The site on this YhbY family RNA-binding protein, from a Clostridiales bacterium, poses a problem of mixed chemistry. A tyrosine, several leucines and a hydrophobic C-terminal tail lie among serine, asparagine and charged side chains, so a binder has to cover greasy surface while accommodating the polar groups beside it. The binder here is a nanobody of 118 residues.

Target sequence: MELKGKQRAYLRSLANNLDTILYVGKDGITDNIIREANDLLDKRELIKCAVQQNAPLSAKEAIIELCDRTSASPVQTIGRRFTIYRQNEEEPVITLP

Starting nanobody: QVQLQESGGGLVQAGGSLRLSCAASGTSLSLYTMGWYRQAPGKERELVAGIPIDGGTFYADSVKSRFTISRDNAKNTVYLQMNSLKPEDTAVYYCAALRLNPPPKTYWGQGTQVTVSS

Folding the sequences together gives this model.
């Protein structure tokens, strides 16, 4: 789902206080990372991620690939960190503007 | 156990003002992203204004510049100042407290009716 500008701005404001909970390491975006991301998105809807220094791709590249593979929406990239969003349609927690 | 109690709703003429209050008990509001939502008959609930933990503010386009959300941590209360009210602002207004750290959860108040007559 493509986010509107105000929706992305709202999600960025929520993300400011989130801890990073998903790390992309030397092996890049593996099937295990995709599985973990899907589980986290189902539970939390909005997650902050990071690429580690030894990762083979940038945060900008990682957010595109991970969102494509999980059907998540990109929210923000800052340095090595990136934030993605996917609504849990069965039990939504976040209401978008 | 978080409990939210809204107050300040009522009937007001177009162009008038109301101030909604949301008092919390069972926790400190400083730990939550707080928001005001509204639901008119036959419509989905929509976010009107939000105030995340770190103090930024967000407003729906339909209320921007007319509504102001604020937080008083000493009183554990969130406010919505509503100015220049229009008939289309008529709705039940809900206060909500959102936590995204596990377990993610939204706590809702019972709602307060706002009716704007033309």

All structures are predictions, and every effect on binding is judged by scoring the modelled interface, not by measurement. Numbering runs sequentially along each chain and follows no antibody scheme.

In the starting model, the nanobody's CDR2 lies along the target's helical stretch from K6 to N17. Framework residues Y37 and L47 meet the target's tail at T95 and P97, and framework D61 forms a salt bridge with target K6. CDR3 covers target L14, L18, V93 and I94 and reaches across to R44.

The first mutant, P104A, replaces a CDR3 proline that rests against target R44. Predicted binding is essentially unchanged, and the starting design stays. Alanine keeps the R44 contact and also meets target V93, so a methyl group seems able to stand in for the ring.

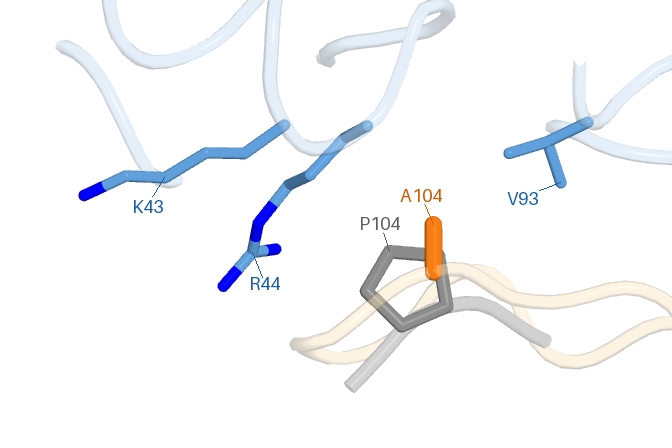
P104A beside target K43, R44 and V93, with the old side chain in gray, the new one in orange and the target's residues in blue. Dashes in these pictures mark polar contacts in a single prediction; the discussion ignores those that don't recur across predictions.

L98F puts an aromatic ring in place of a CDR3 leucine that contacts target L14 and V93. The mutant is predicted to bind worse and is set aside. It cannot be placed reliably on the target, so there are no new contacts to read; the ring may simply be too bulky for the space.

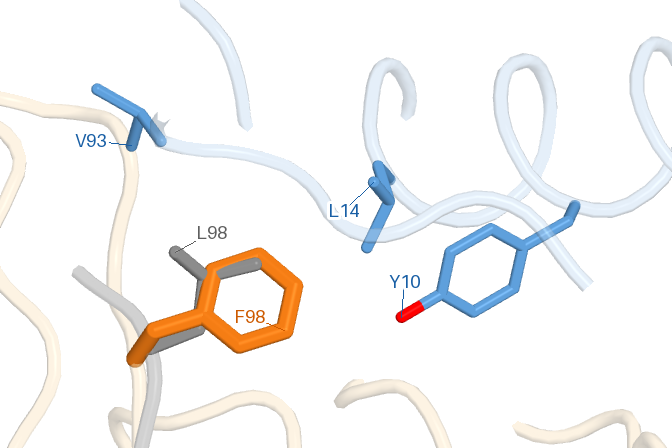
L98F with target Y10, L14 and V93.

P103V changes the middle of three consecutive CDR3 prolines, a residue with no consistent contact to the target. The result is a large predicted gain, and this becomes the best design so far. Valine itself only grazes target R44, but the interface shifts around it. Binder P102 trades its packing against R44 for a backbone hydrogen bond, the backbone of binder Y59 bonds to target K6, and binder T106 loses its bond to the backbone of target V93. Removing one ring probably lets the loop, and with it the whole nanobody, settle differently.

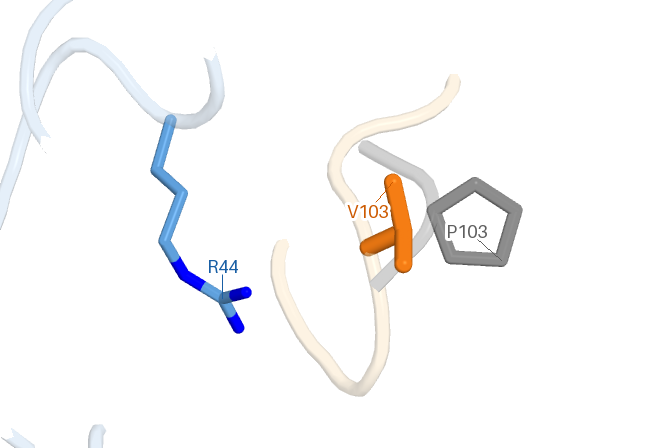
P103V with target R44.

On that background, L98I swaps the leucine, now only lightly in touch with target L14, V93 and I94, for its isomer. Predicted binding is sharply reduced, and leucine stays. The model gives no trustworthy placement. Since size and hydrophobicity are conserved, shape is the likely issue: branching next to the backbone may disturb the base of CDR3.

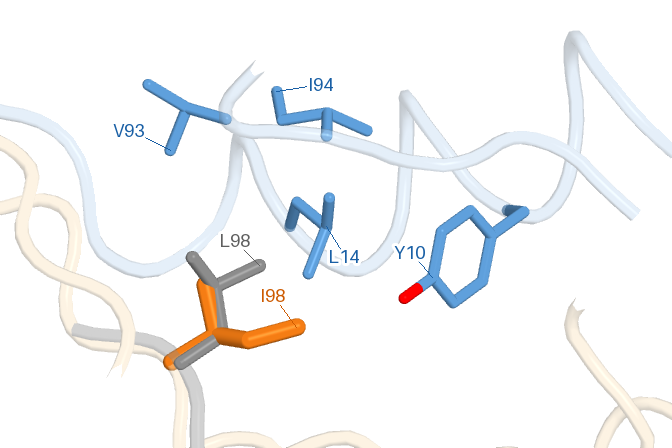
L98I among target Y10, L14, V93 and I94.

P104A comes up again, now next to V103, where the proline lies against both target R44 and V93. The mutant is about level by the score and is not carried forward. Alanine retains both contacts and adds a backbone-to-backbone hydrogen bond with target K43. Packing elsewhere is traded, with binder L98 gaining target I94 while binder L100 loses target L14, for instance, and the changes apparently cancel.

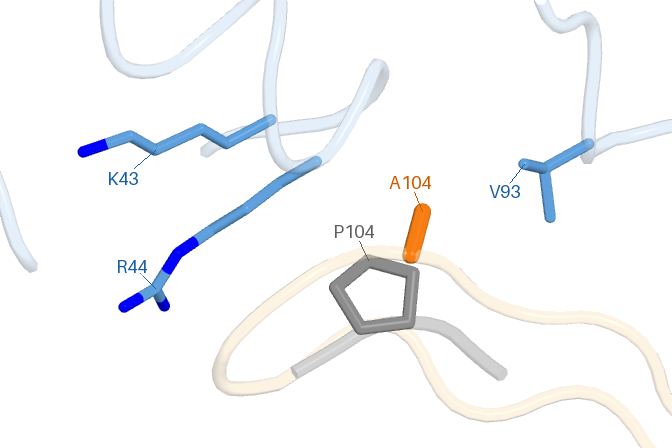
P104A with target K43, R44 and V93.

In CDR2, P52L replaces a proline nestled against target Y10, S13 and L14. Predicted binding is much the same, so proline is retained. Leucine contacts only S13, while binder F58 shifts from target A9 and S13 toward P97 and binder T106 regains its bond to target V93. The larger side chain seems to be accommodated by a rearrangement that brings no net benefit.

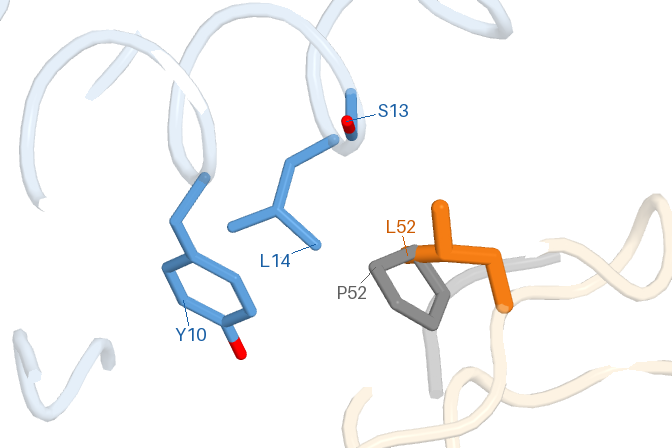
P52L facing target Y10, S13 and L14.

P102K alters the CDR3 proline whose backbone hydrogen-bonds to target R44. This mutant is a poorer predicted binder and is dropped. The bond survives, and binder N101 even picks up contacts with target L18 and D19, but binder P52 loses target Y10 and binder P104 loses target V93. The ring's restraint on the loop is probably what is missed, and a positive charge near an arginine may add to the cost.

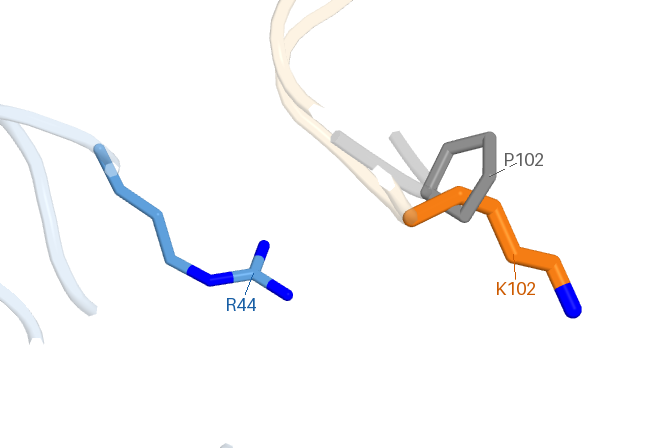
P102K beside target R44.

Y59R replaces the CDR2 tyrosine whose backbone bonds to target K6. It brings a large predicted loss, and tyrosine stays. Arginine has no persistent target contact, and binder F58 slips from target A9 and S13 toward P97. Arginine has the same backbone groups to offer, so the tyrosine side chain presumably helps hold this strand in position. Extra positive charge near K6 could also be unwelcome.

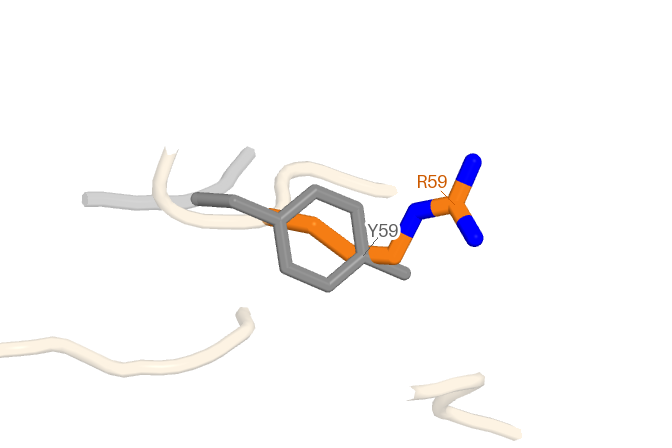
Y59R, with no target residue close enough to be drawn.

D54S removes the charge from a CDR2 aspartate that just brushes target S13, N16 and N17. Predicted binding is reduced, and the mutation is not kept. Serine brushes the same residues, and binder T106 recovers its bond to target V93, so the contacts do not explain the loss. A carboxylate may suit these hydrogen-bond donors better than a short hydroxyl does.

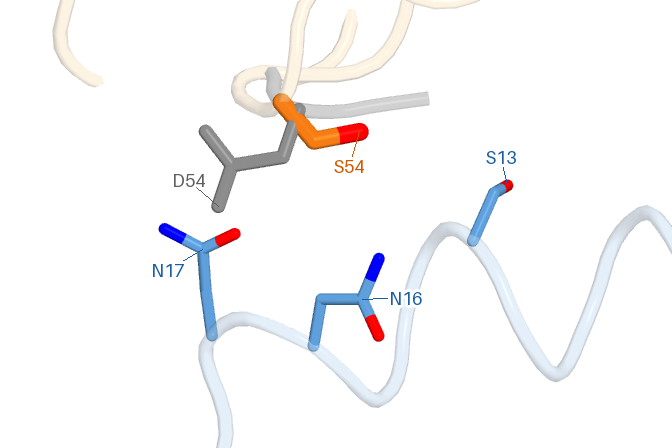
D54S near target S13, N16 and N17.

G56I adds a branched hydrophobic side chain at a CDR2 glycine that makes no regular contact with the target. The mutant is predicted to bind better, so I56 joins V103 in the best design so far. Isoleucine has no lasting target contact either, which leaves the cause uncertain. It might stiffen CDR2 or support neighbouring binder side chains.

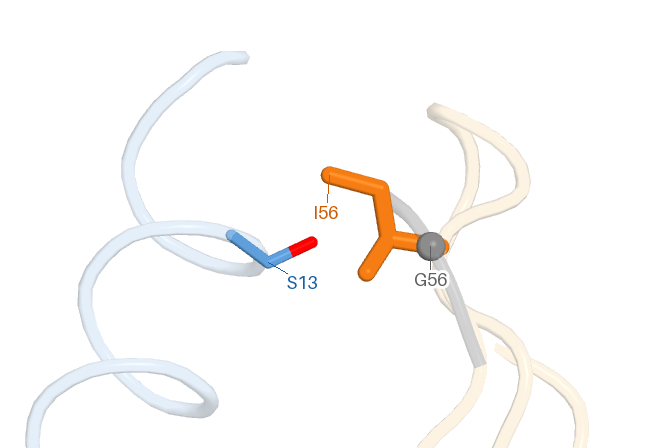
G56I with target S13.

P104Q brings a longer, polar side chain to the CDR3 position where proline contacts target R44 and V93. It is far inferior by the score and is discarded. No dependable binding geometry emerges. Given that alanine is tolerated, this spot probably has room only for something small, or cannot satisfy a partly buried amide.

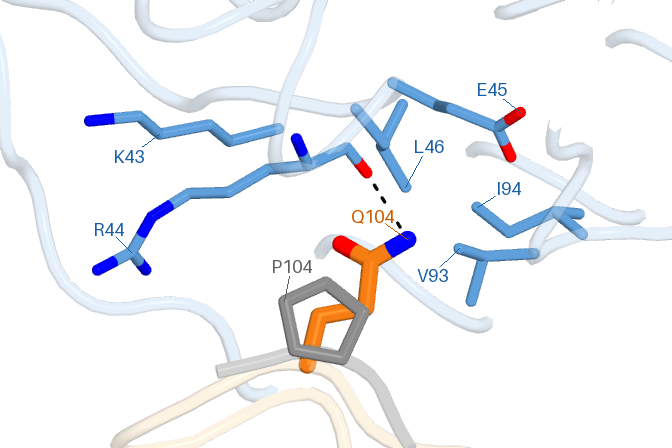
P104Q among target K43, R44, E45, L46, V93 and I94.

F58L exchanges the CDR2 phenylalanine lying across target A9, Y10 and S13 for a smaller aliphatic residue. Predicted binding is greatly reduced, and phenylalanine remains. Leucine reaches only Y10, while binder P52 loses target Y10 and L14 and binder L47 loses target T95. The flat ring appears to span this face of the helix in a way that also keeps its neighbours seated.

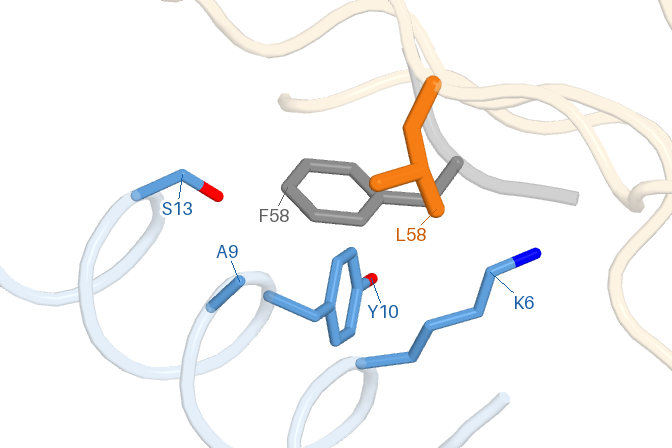
F58L against target K6, A9, Y10 and S13.

P102S puts a small polar residue at the CDR3 proline that bonds through its backbone to target R44. The mutant is a much poorer predicted binder and is not adopted. Serine preserves the bond, and the backbone of binder L100 also bonds to R44, yet binder L47 and P52 give up packing on the target's tail and helix. With lysine and serine both unfavourable, the shared cause is probably the loss of proline's rigidity.

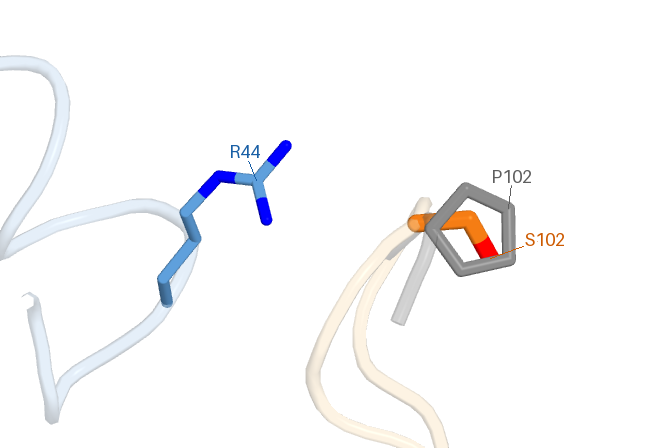
P102S beside target R44.

D54M replaces the CDR2 aspartate, which in the best design so far hydrogen-bonds to target S13 and N16. The predicted loss is large, and aspartate stays. Methionine merely skims S13, N16 and N17, and binder L47 and P52 again lose contacts. A thioether is a poor substitute for a carboxylate as an acceptor, which likely leaves the target's hydroxyl and amide without a partner.

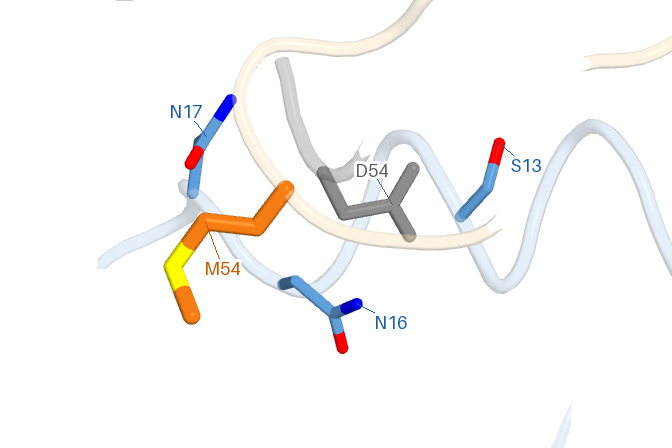
D54M near target S13, N16 and N17.

N101M changes a CDR3 asparagine that contacts target L18 and hydrogen-bonds to the backbone of target N17. Predicted binding is improved, and M101 is carried forward with I56 and V103. Methionine gives up the hydrogen bond and lies against target L18 and D19. A flexible nonpolar chain plausibly covers the leucine more effectively, while the lost bond may be worth little if water can replace it.

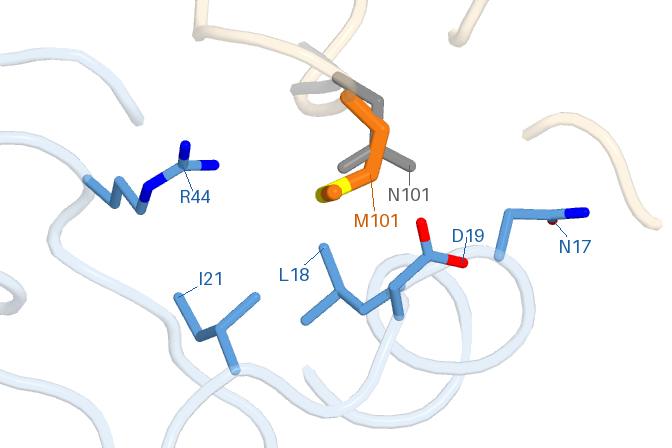
N101M with target N17, L18, D19, I21 and R44.

D54Q substitutes a longer, neutral amide for the binder carboxylate that bonds to target S13 and N16. The mutant is predicted to bind much worse and is left behind. Glutamine finds no stable contact, and binder P52 loses target L14. Being able to form hydrogen bonds is apparently not enough here; aspartate's reach, its charge or both seem to matter.

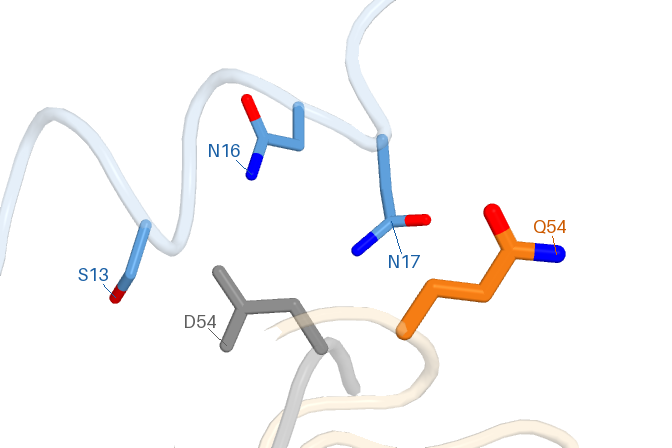
D54Q with target S13, N16 and N17.

D54F places an aromatic ring at the same aspartate, the partner of target S13 and N16. Predicted binding is again strongly reduced, and the best design so far stands. Phenylalanine does lean on target N16 and N17, but the hydrogen bonds are gone, as is the packing of binder P52 with target Y10 and L14 and of binder L47 with target T95. Nonpolar contact with this polar patch seems a poor exchange.

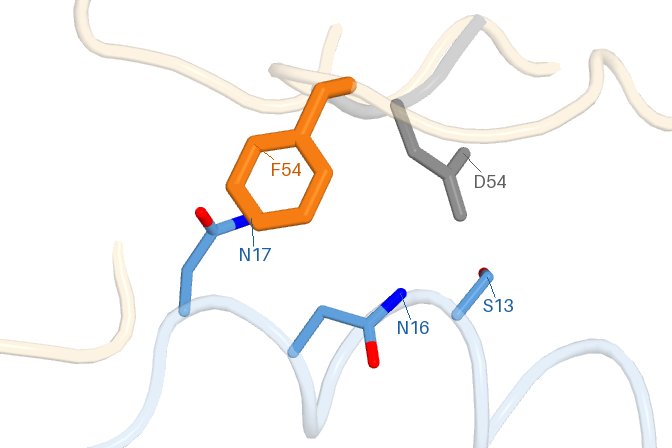
D54F beside target S13, N16 and N17.

F58W enlarges the CDR2 ring that covers target A9, Y10 and S13. This mutant is far inferior by the score and is not retained. Tryptophan keeps Y10 but leaves A9 and S13 for target P97, while binder P52 loses target Y10 and S13 and binder L47 loses target T95. Together with the leucine result, this suggests a fit specific to phenylalanine's size and shape.

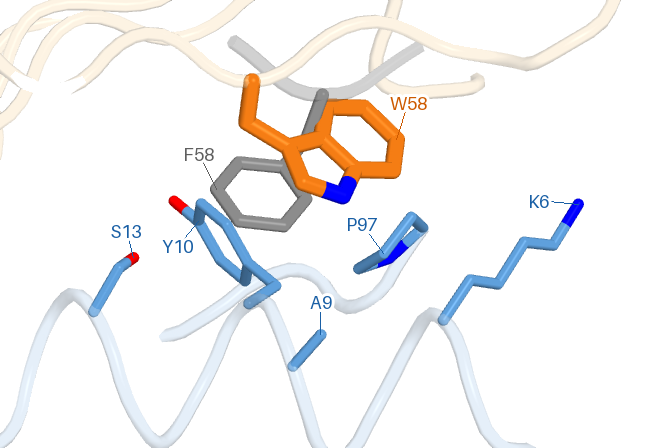
F58W among target K6, A9, Y10, S13 and P97.

I56E introduces a carboxylate where the CDR2 isoleucine now makes glancing contact with target S13. The outcome is a large predicted loss, so isoleucine stays. Glutamate holds no target contact, binder D54 loses its hydrogen bond to S13, and binder P52 comes away from target Y10 and L14. A second negative charge may push D54 out of place, or the loop may miss isoleucine's support.

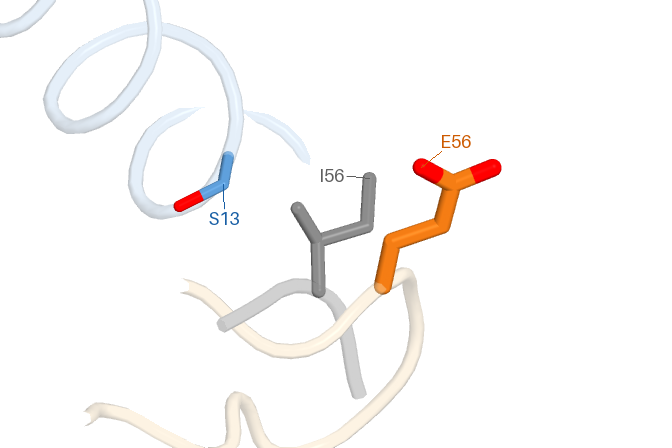
I56E with target S13.

The best design overall carries G56I, N101M and P103V. It is predicted to bind far better than the starting nanobody, and its interface is modelled with confidence.

Final nanobody: QVQLQESGGGLVQAGGSLRLSCAASGTSLSLYTMGWYRQAPGKERELVAGIPIDGITFYADSVKSRFTISRDNAKNTVYLQMNSLKPEDTAVYYCAALRLMPVPKTYWGQGTQVTVSS

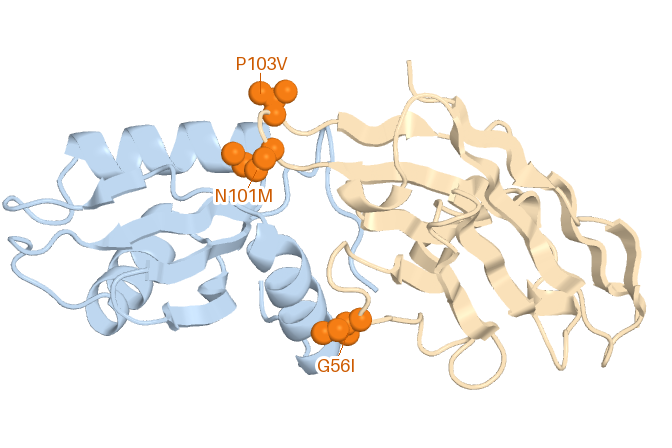
The whole final complex, with the target in pale blue, the nanobody in pale orange and the side chains changed by G56I, N101M and P103V as orange spheres.

The predictions favor a binder that matches this target's chemistry patch by patch. Along the target's helix from A9 to L14, they favor phenylalanine at binder position 58 over both leucine and tryptophan, supported by binder T33 and P52, where leucine is also tolerated. Target S13 and N16 are best met by aspartate at 54, with serine, methionine, glutamine and phenylalanine all predicted to bind worse. Target K6 is held by binder D61 and the backbone of Y59, where arginine is disfavoured. The target's leucines and tail take hydrophobic partners: binder Y37, L47, L100 and M101. Near target R44, the preference is for proline at binder 102 and a small residue, proline or alanine, at 104.

Binder positions with little direct contact matter too, probably by shaping the loops. The predictions favor valine over proline at 103, isoleucine over glycine or glutamate at 56, and leucine over isoleucine or phenylalanine at 98. They argue against pursuing hydrogen bonds for their own sake, since the one from binder T106 to target V93 returns in many poorer predicted binders. The changes to avoid are those that remove the carboxylate at 54, crowd 98 or 104, free the backbone at 102, or lift CDR2 away from the target's helix.